The target is an S1 RNA-binding domain-containing protein from Bacillota, or possibly one domain of it, and the binder is an antibody Fv.

Target sequence: MSIEVGNKLKGKVTGIKKFGAFVELPEGKSGLVHISEVADNYVEKVEDHLSVGDEVEVKVLSIADDGKISLSIKKAKDRPR

Starting antibody, numbered sequentially along each chain: VH: QVQLVQSGAEVKKPGSSVKVSCKASGGTIKRLAISWVRQAPGQGLEWMGWILRFWGIENYAQKFQGRVIITADESSNTAYMELNSLKSEDTAVYYCAKYGNESASTFYDEISGGLGIWGQGTMVTVSS VL: DIVLTQTPLSLPVSLGDQASISCRSSQSLLSLDGNNYLHWYLQKPGQSPKLLIYKASNRASGVPDRFSGSGSGTDFTLKISRVEAEDLGVYFCSQDDGDDDGTFGAGTKLELK

Backbone model:
Amino acid sequence: MSIEVGNKLKGKVTGIKKFGAFVELPEGKSGLVHISEVADNYVEKVEDHLSVGDEVEVKVLSIADDGKISLSIKKAKDRPR
Amino acid sequence: QVQLVQSGAEVKKPGSSVKVSCKASGGTIKRLAISWVRQAPGQGLEWMGWILRFWGIENYAQKFQGRVIITADESSNTAYMELNSLKSEDTAVYYCAKYGNESASTFYDEISGGLGIWGQGTMVTVSS
Amino acid sequence: DIVLTQTPLSLPVSLGDQASISCRSSQSLLSLDGNNYLHWYLQKPGQSPKLLIYKASNRASGVPDRFSGSGSGTDFTLKISRVEAEDLGVYFCSQDDGDDDGTFGAGTKLELK
């Protein structure tokens, strides 16, 4: 399983902030689901949609040179096949 | 190592604006979590806000909401803090600082570990 | 906002003394992840603040082991086992988890008797 832009992965929510949710990925990697990427509809509070410990499917949106990873829950819901 | 170097002291009149720069080296400003903190003469520290451009994160202290704009310019590798409608009470040293320290393994740990790297400070004096 | 109350505001010492500084928070700083998001800074005269202790008890890089932090929830303590001249200045506690408005205590001035 590789962490690459466009791939869908399962992850575990490890932290909730006002701006998004931190998600642990395979091999100890971590990324952020920005609040705008949590659901298709407007999300007022991340904590109304996610909790620490939740297992979520995420799509990798981008990977920075320093290893920061941008993730999307809403875009992971698109069926690939 | 990341280093932060700030612009020089400024003297401003009430009602004007100031824009303080914070140039990064040893890191890319777009990917740094940069905070601004001020200190009036003989006073304590006051958090103003922070940004991280890579994730589009902006957090402003409620006290400064609507008066402060924090930005980052990737081409010059520089963050800026602009404070509008200046009053004499805004006379202070303004610091930029980066979240994190050498022990951080994730961004969650970075923003949770306090302000590890500080600029040298910029004195802004507001007087008539 | 979370209020941090530091005591004492001024702490006169002789070199070699043990020093202890308290920071009390108006709300618990213990997060669900088990960490306390309370940090300590030293500001020497004419200098920027410098991070000493993060998440209540972890020393930042380059900080001597005579500095230690302890506490959980609402009560936190910074201890200096033997004060040296380079330790003089103003100590601030700060609460900051990167999310809500960060705040600072009013400071404790560590100064010679």
């Amino acid at each position: 399983m590789s962490i690459e832009v466009g791939n869908k992965l399962k992850g575990k929510v490890t932290g909730i902030k006002k701006f998004g949710a931190f998600v642990e990925l395979p091999e100890g990697k971590s990324g952020l689901v920005h609040i705008s990427e949590v659901a298709d509809n407007y999300v007022e509070k991340v904590e109304d949609h996610l909790s620490v410990g939740d297992e979520v499917e995420v799509k990798v949106l981008s990977i920075a040179d320093d290893g920061k990873i941008s993730l999307s829950i809403k875009k992971a819901k698109d069926r690939p096949r | 190592q990341v280093q932060l170097v700030q612009s020089g002291a400024e003297v401003k009149k009430p009602g004007s604006s100031v824009k303080v720069s914070c140039k990064a080296s040893g890191g890319t400003i777009k990917r740094l979590a940069i905070s601004w903190v001020r200190q009036a003469p003989g006073q304590g520290l006051e958090w103003m806000g922070w940004i991280l451009r890579f994730w589009g994160i902006e957090n402003y202290a409620q006290k400064f909401q609507g008066r402060v704009i924090i930005t980052a310019d990737e081409s010059s590798n520089t963050a800026y803090m602009e404070l509008n409608s200046l009053k004499s009470e805004d006379t202070a040293v303004y610091y930029c600082a980066k979240y994190g320290n050498e022990s951080a393994s994730t961004f969650y740990d970075e923003i949770s570990g306090g302000l590890g790297i500080w600029g040298q400070g910029t004195m802004v004096t507001v007087s008539s | 906002d979370i209020v941090l109350t530091q005591t004492p505001l001024s702490l006169p010492v002789s070199l070699g003394d043990q020093a202890s500084i308290s920071c009390r928070s108006s709300q618990s700083l213990l997060s669900l992840d088990g960490n306390n998001y309370l940090h300590w800074y030293l500001q020497k005269p004419g200098q920027s603040p410098k991070l000493l202790i993060y998440k209540a008890s972890n020393r930042a890089s380059g900080v001597p082991d005579r500095f230690s932090g302890s506490g959980s929830g609402t009560d936190f303590t910074l201890k200096i086992s033997r004060v040296e001249a380079e330790d003089l200045g103003v100590y601030f506690c700060s609460q900051d988890d990167g999310d809500d408005d960060g705040t600072f205590g009013a400071g404790t001035k560590l100064e010679l008797k």

The target's site spans strands and loops. It offers hydrophobic side chains (Phe19, Phe22, Leu32), positive charges (Lys17, Lys18, Lys68) and a mixed stretch from Ser62 to Ser70. All structures and outcomes here are model predictions, and none comes from an experiment.

## Heavy-chain F54L

Phe54, in CDR-H2, rests against the target's Ala64 and Lys68. What happens when F54L removes its ring? The mutant ranks about level with the starting design, which stays. Leucine keeps Lys68 but loses Ala64, so a smaller hydrophobic group seems adequate in this setting.

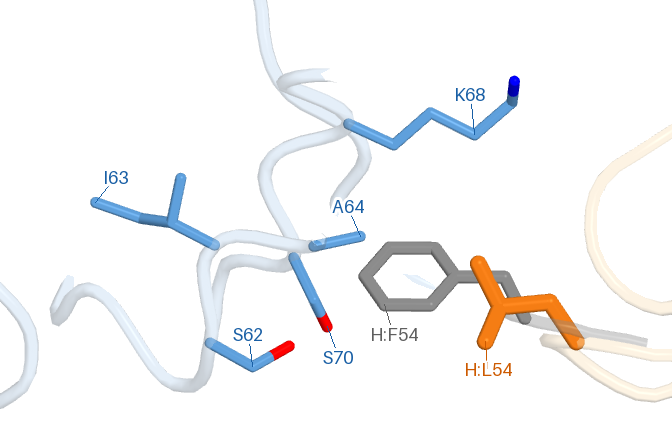
Heavy-chain F54L near Ala64 and Lys68, with the old side chain gray, the new one orange and target residues blue. Throughout, dashed lines are the polar contacts of just the one model drawn; the text counts only contacts that most of the models share.

## Heavy-chain F54W

How does a larger ring, through F54W, fare against the same Ala64 and Lys68? The ranking hardly moves. Tryptophan touches the same target residues, so its extra surface apparently adds little.

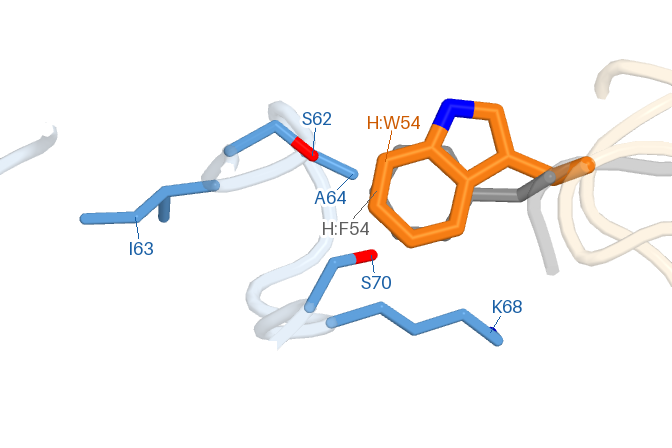
Heavy-chain F54W beside the target's Ala64 and Lys68.

## Light-chain D97S

The backbone of Asp97, in CDR-L3, hydrogen-bonds to the target's Lys17. Does shortening the side chain with D97S matter? The mutant is a far poorer predicted binder, and the model cannot place it reliably. Aspartate's negative charge may help hold this loop near the lysine.

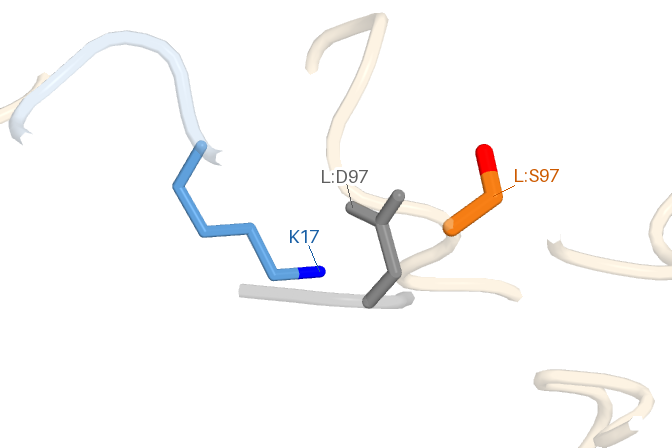
Heavy and light chains of the light-chain D97S mutant laid onto the earlier design's pose, seen close up at the target's Lys17.

## Heavy-chain F54Y

What does F54Y do by adding a hydroxyl to the ring that meets the target's Ala64 and Lys68? It scores about the same and is not kept. Tyrosine hydrogen-bonds to Ser62 and the nearby target backbone, but these bonds may only repay the cost of displacing water.

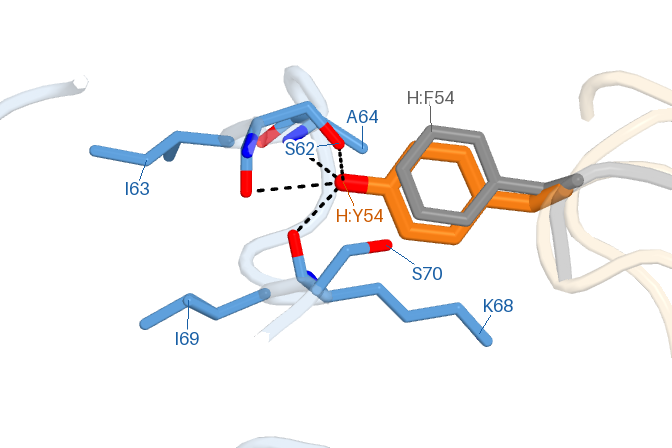
Heavy-chain F54Y among the target's Ser62, Ala64 and Lys68.

## Light-chain D97Y

Can D97Y put a large polar ring where Asp97 meets the target's Lys17? This mutant ranks far lower, with no dependable binding arrangement. Small and large neutral replacements both fare badly, which suggests that the acidic group matters.

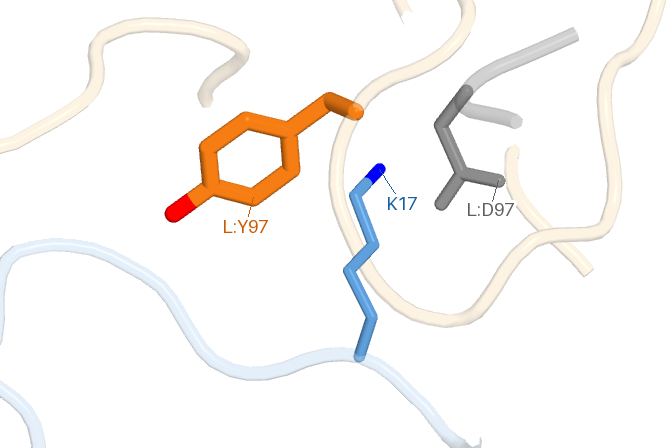
Light-chain D97Y beside the target's Lys17.

## Heavy-chain E110N

Glu110, in CDR-H3, forms a salt bridge with the target's Lys68. What follows from the shorter, neutral side chain of E110N? The mutant scores below the best design so far. Asparagine makes no lasting contact, probably lacking both the reach and the charge.

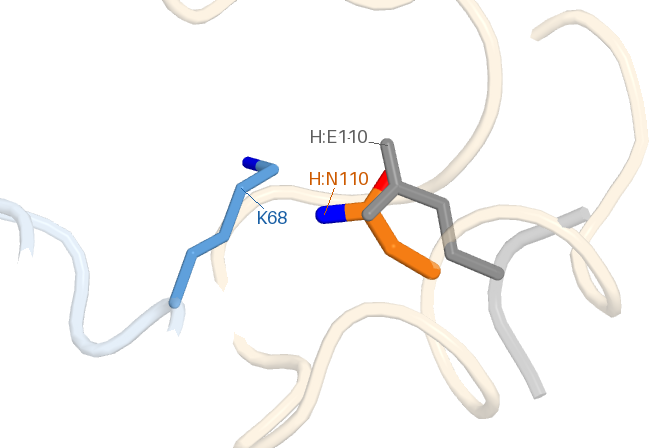
Heavy-chain E110N near the target's Lys68.

## Heavy-chain I57L

Ile57, in CDR-H2, lies against the target's Phe19. Does moving its branch point with I57L make a difference? Predicted binding is far poorer, and the complex becomes uncertain. The contacts do not explain so large an effect, though isoleucine's shape may support the loop.

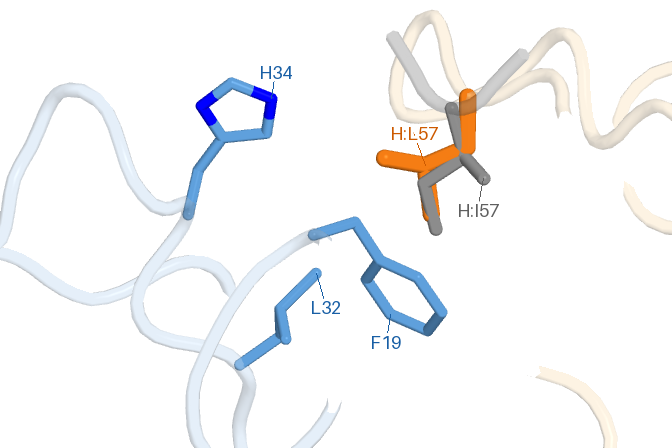
Heavy-chain I57L near the target's Phe19, Leu32 and His34.

## Heavy-chain W55E

Trp55, in CDR-H2, covers the target's Phe22, Leu32, Lys68, Ile69 and Ser70, and hydrogen-bonds to Ser70. How does W55E fare, bringing an acid near the lysine? It ranks lower. Glutamate retains Leu32 and the Ser70 bond but forms no salt bridge, and it probably suits this largely hydrophobic patch poorly.

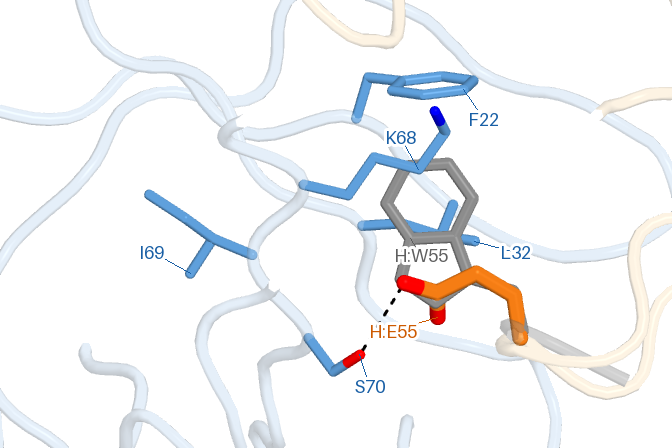
Heavy-chain W55E among the target's Phe22, Leu32, Lys68, Ile69 and Ser70.

## Heavy-chain Y108L

Tyr108, in CDR-H3, leans on the target's Lys17 and Phe22. What changes when Y108L takes away the ring? The ranking is essentially unchanged, and tyrosine stays. Leucine touches only Phe22, suggesting that the Lys17 contact contributes little.

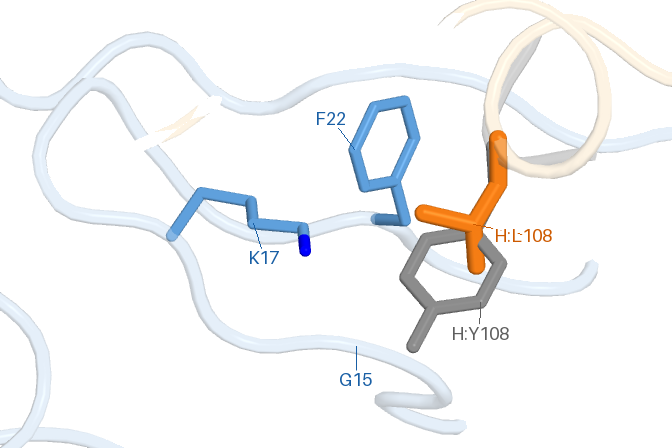
Heavy-chain Y108L near the target's Gly15, Lys17 and Phe22.

## Heavy-chain S112T

Ser112, in CDR-H3, has no consistent contact with the target. Can the methyl group added by S112T have any effect? The mutant is a better predicted binder and becomes the best design so far.

Threonine only grazes the target's Lys17. Elsewhere, heavy-chain Tyr108 reaches Gly15 and light-chain Leu32 reaches Val52, while heavy-chain Trp55 loses some packing. The benefit may be indirect, with the branched side chain steadying the loop.

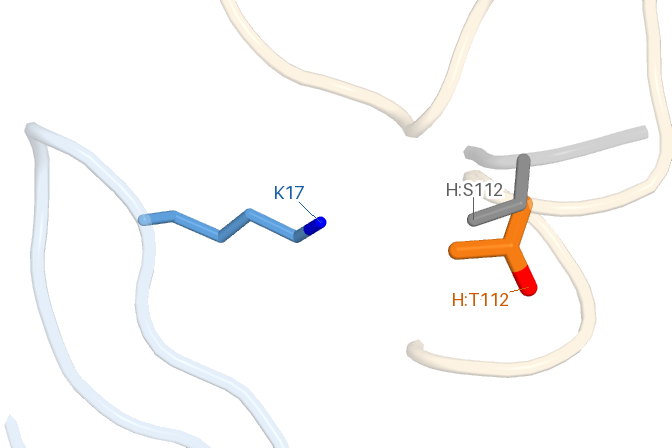
Heavy-chain S112T near the target's Lys17.

## Heavy-chain W50T

Trp50, in CDR-H2, sits against the target's Phe19. How does the much smaller side chain of W50T compare? It scores below the best design so far. Threonine loses touch with the target, and salt bridges gained elsewhere apparently cannot replace the ring-to-ring contact.

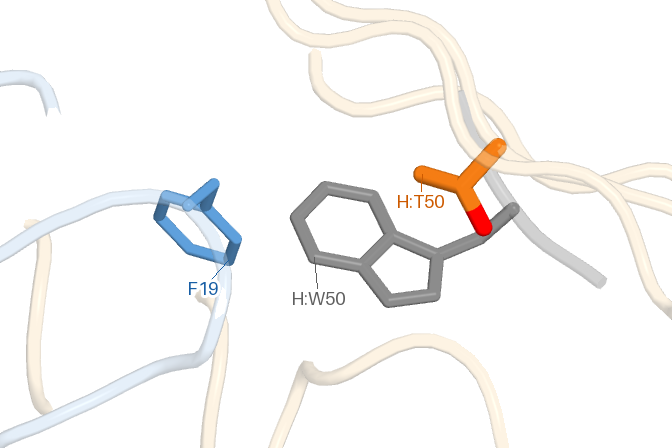
Heavy-chain W50T near the target's Phe19.

## Heavy-chain F107L

Phe107, in CDR-H3, contacts the target's Phe22 and Lys68. What if F107L makes it aliphatic? The mutant ranks lower. Leucine keeps both partners and adds Leu32, but the heavy chain loses hydrogen bonds from Arg31 to Lys68 and from Trp55 to Ser70. The flat ring may position its neighbors better.

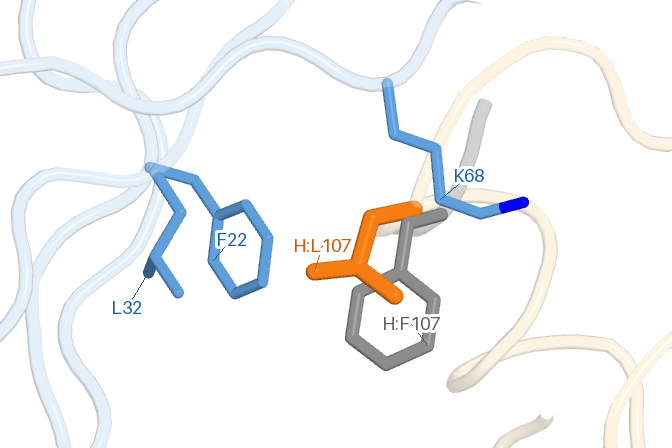
Heavy-chain F107L among the target's Phe22, Leu32 and Lys68.

## Heavy-chain W55Y

In the best design so far, Trp55 touches the target's Leu32 and Lys68 and hydrogen-bonds to Ser70. What comes of the smaller ring of W55Y? The mutant scores far above that design and replaces it, with S112T retained.

Tyrosine lies against Leu32, Lys68, Ile69 and Ser70 and hydrogen-bonds to the backbone of Ile69. Neighboring heavy-chain Phe54 now reaches Ser62 and Ile63. The slimmer ring likely lets CDR-H2 settle closer to the strands.

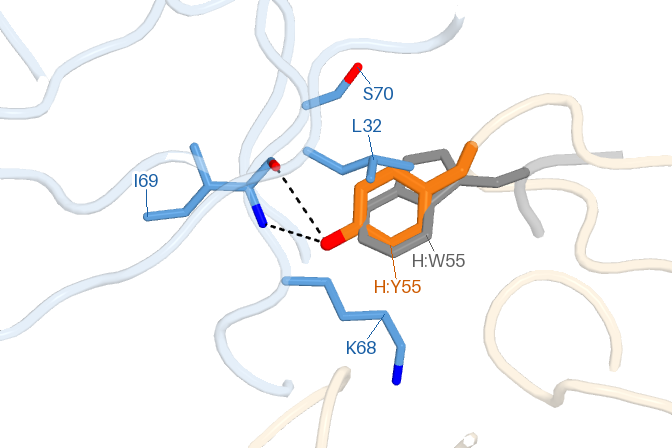
Heavy-chain W55Y among the target's Leu32, Lys68, Ile69 and Ser70.

## Heavy-chain F107Y

Phe107 still meets the target's Phe22 and Lys68. How does F107Y fare with a hydroxyl on that ring? It is a far poorer predicted binder. The contacts are unchanged and offer no explanation, although burying a hydroxyl without a partner could be costly.

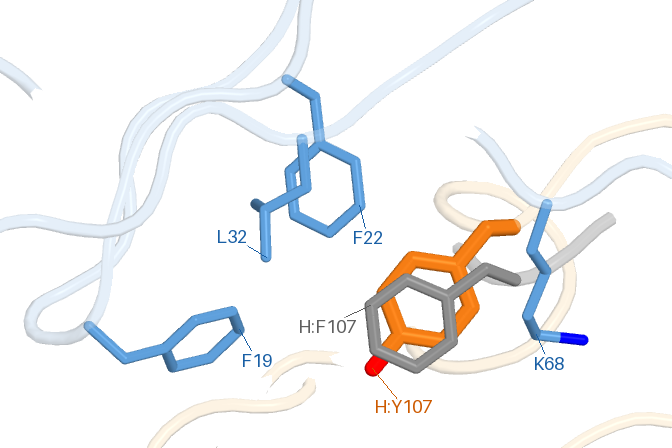
Heavy-chain F107Y near the target's Phe19, Phe22, Leu32 and Lys68.

## Light-chain D99S

Asp99, in CDR-L3, touches the target's Lys17 and Lys18 and hydrogen-bonds to the Lys18 backbone. Does neutralizing it with D99S matter? The mutant ranks about the same and is not adopted. Serine merely brushes Lys17, and light-chain Asp101 loses a salt bridge to Lys18. The loop's remaining acids may be enough.

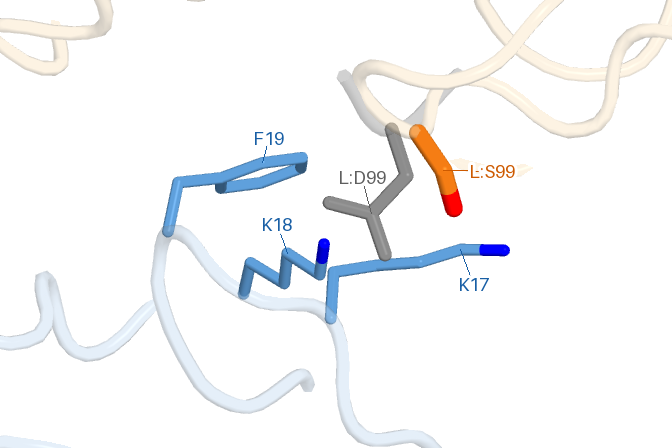
Light-chain D99S beside the target's Lys17, Lys18 and Phe19.

## Heavy-chain Y55L

Tyr55 spans the target's Leu32, Lys68, Ile69 and Ser70 and bonds to the Ile69 backbone. What does the purely hydrophobic side chain of Y55L do here? It scores below the best design so far. Leucine keeps only Leu32 and Ser70, and heavy-chain Phe54 loses Ile69 and Ser70. Both ring and hydroxyl probably help seat the loop.

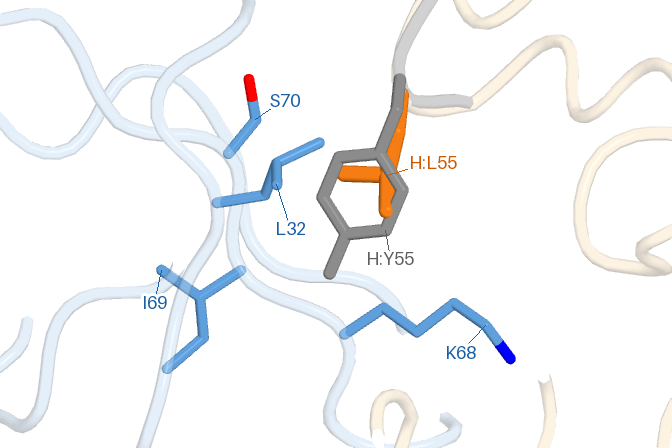
Heavy-chain Y55L among the target's Leu32, Lys68, Ile69 and Ser70.

## Heavy-chain F54I

Phe54 now touches the target's Ser62, Ile63, Ala64, Lys68, Ile69 and Ser70. How does F54I compare? The mutant ranks far lower, and isoleucine reaches only Ala64. Leucine's earlier neutral result came before W55Y, so either the ring has become more important or isoleucine's branching near the backbone fits badly.

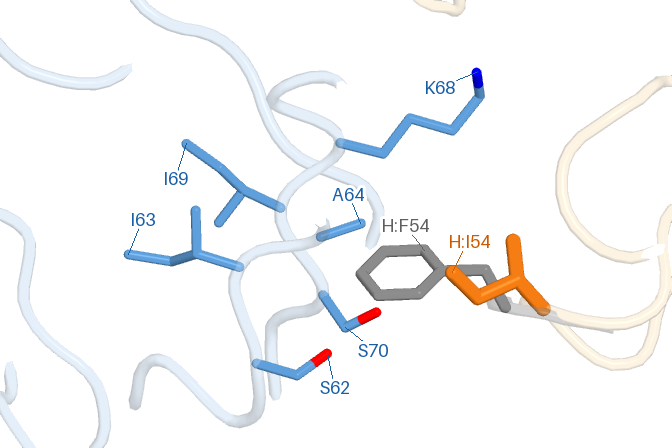
Heavy-chain F54I near the target's Ser62, Ile63, Ala64, Lys68, Ile69 and Ser70.

## Heavy-chain R31T

Arg31, in CDR-H1, lies against the target's Ala64 and Asp66, and its backbone hydrogen-bonds to Lys68. What happens when R31T makes it short and neutral? The mutant is a better predicted binder and is kept. Threonine gives up Ala64 but preserves the backbone bond and adds a hydrogen bond to Asp66. A compact donor may suit this loop better than a flexible arginine that formed no salt bridge.

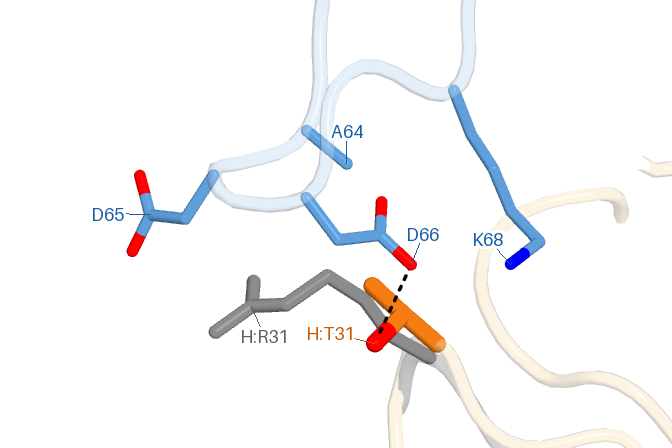
Heavy-chain R31T near the target's Ala64, Asp65, Asp66 and Lys68.

## What the predictions favor

The best design overall carries heavy-chain R31T/W55Y/S112T. It ranks far above the start, and its interface is predicted with confidence.

Final sequence: VH: QVQLVQSGAEVKKPGSSVKVSCKASGGTIKTLAISWVRQAPGQGLEWMGWILRFYGIENYAQKFQGRVIITADESSNTAYMELNSLKSEDTAVYYCAKYGNESASTFYDEITGGLGIWGQGTMVTVSS VL: DIVLTQTPLSLPVSLGDQASISCRSSQSLLSLDGNNYLHWYLQKPGQSPKLLIYKASNRASGVPDRFSGSGSGTDFTLKISRVEAEDLGVYFCSQDDGDDDGTFGAGTKLELK

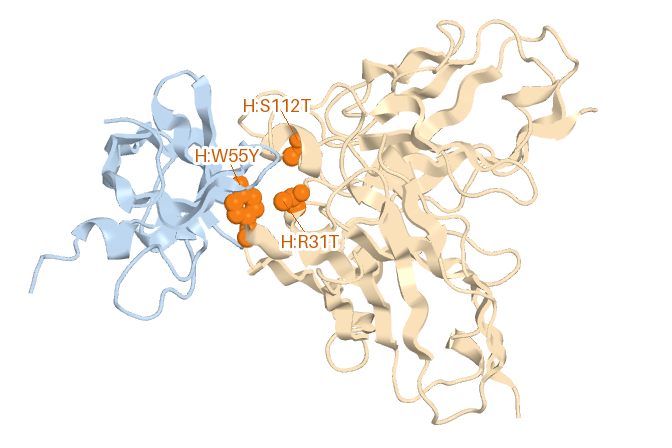
The whole final complex, with the target pale blue, the binder pale orange and side chains that differ from the start as orange spheres.

Against the target's strands, the predictions favor aromatic heavy-chain residues: Tyr55 bonding to the Ile69 backbone, Phe54 beside it, and Phe107 against Phe22 and Lys68. The target's Phe19 is best served, among the residues tried, by heavy-chain Trp50 and Ile57. Threonine is preferred at heavy-chain 31, where it bonds to Asp66, and at 112, where it may shape the loop.

The target's lysines favor acidic partners, notably heavy-chain Glu110 for Lys68 and light-chain Asp97 for Lys17. Light-chain 99 and heavy-chain 108 appear more forgiving.

The changes to avoid are neutralizing light-chain 97 or heavy-chain 110 and, in the heavy chain, shrinking 50, removing the ring at 55 or 107, or placing isoleucine at 54. Even the conservative-looking heavy-chain I57L and F107Y carry large predicted costs.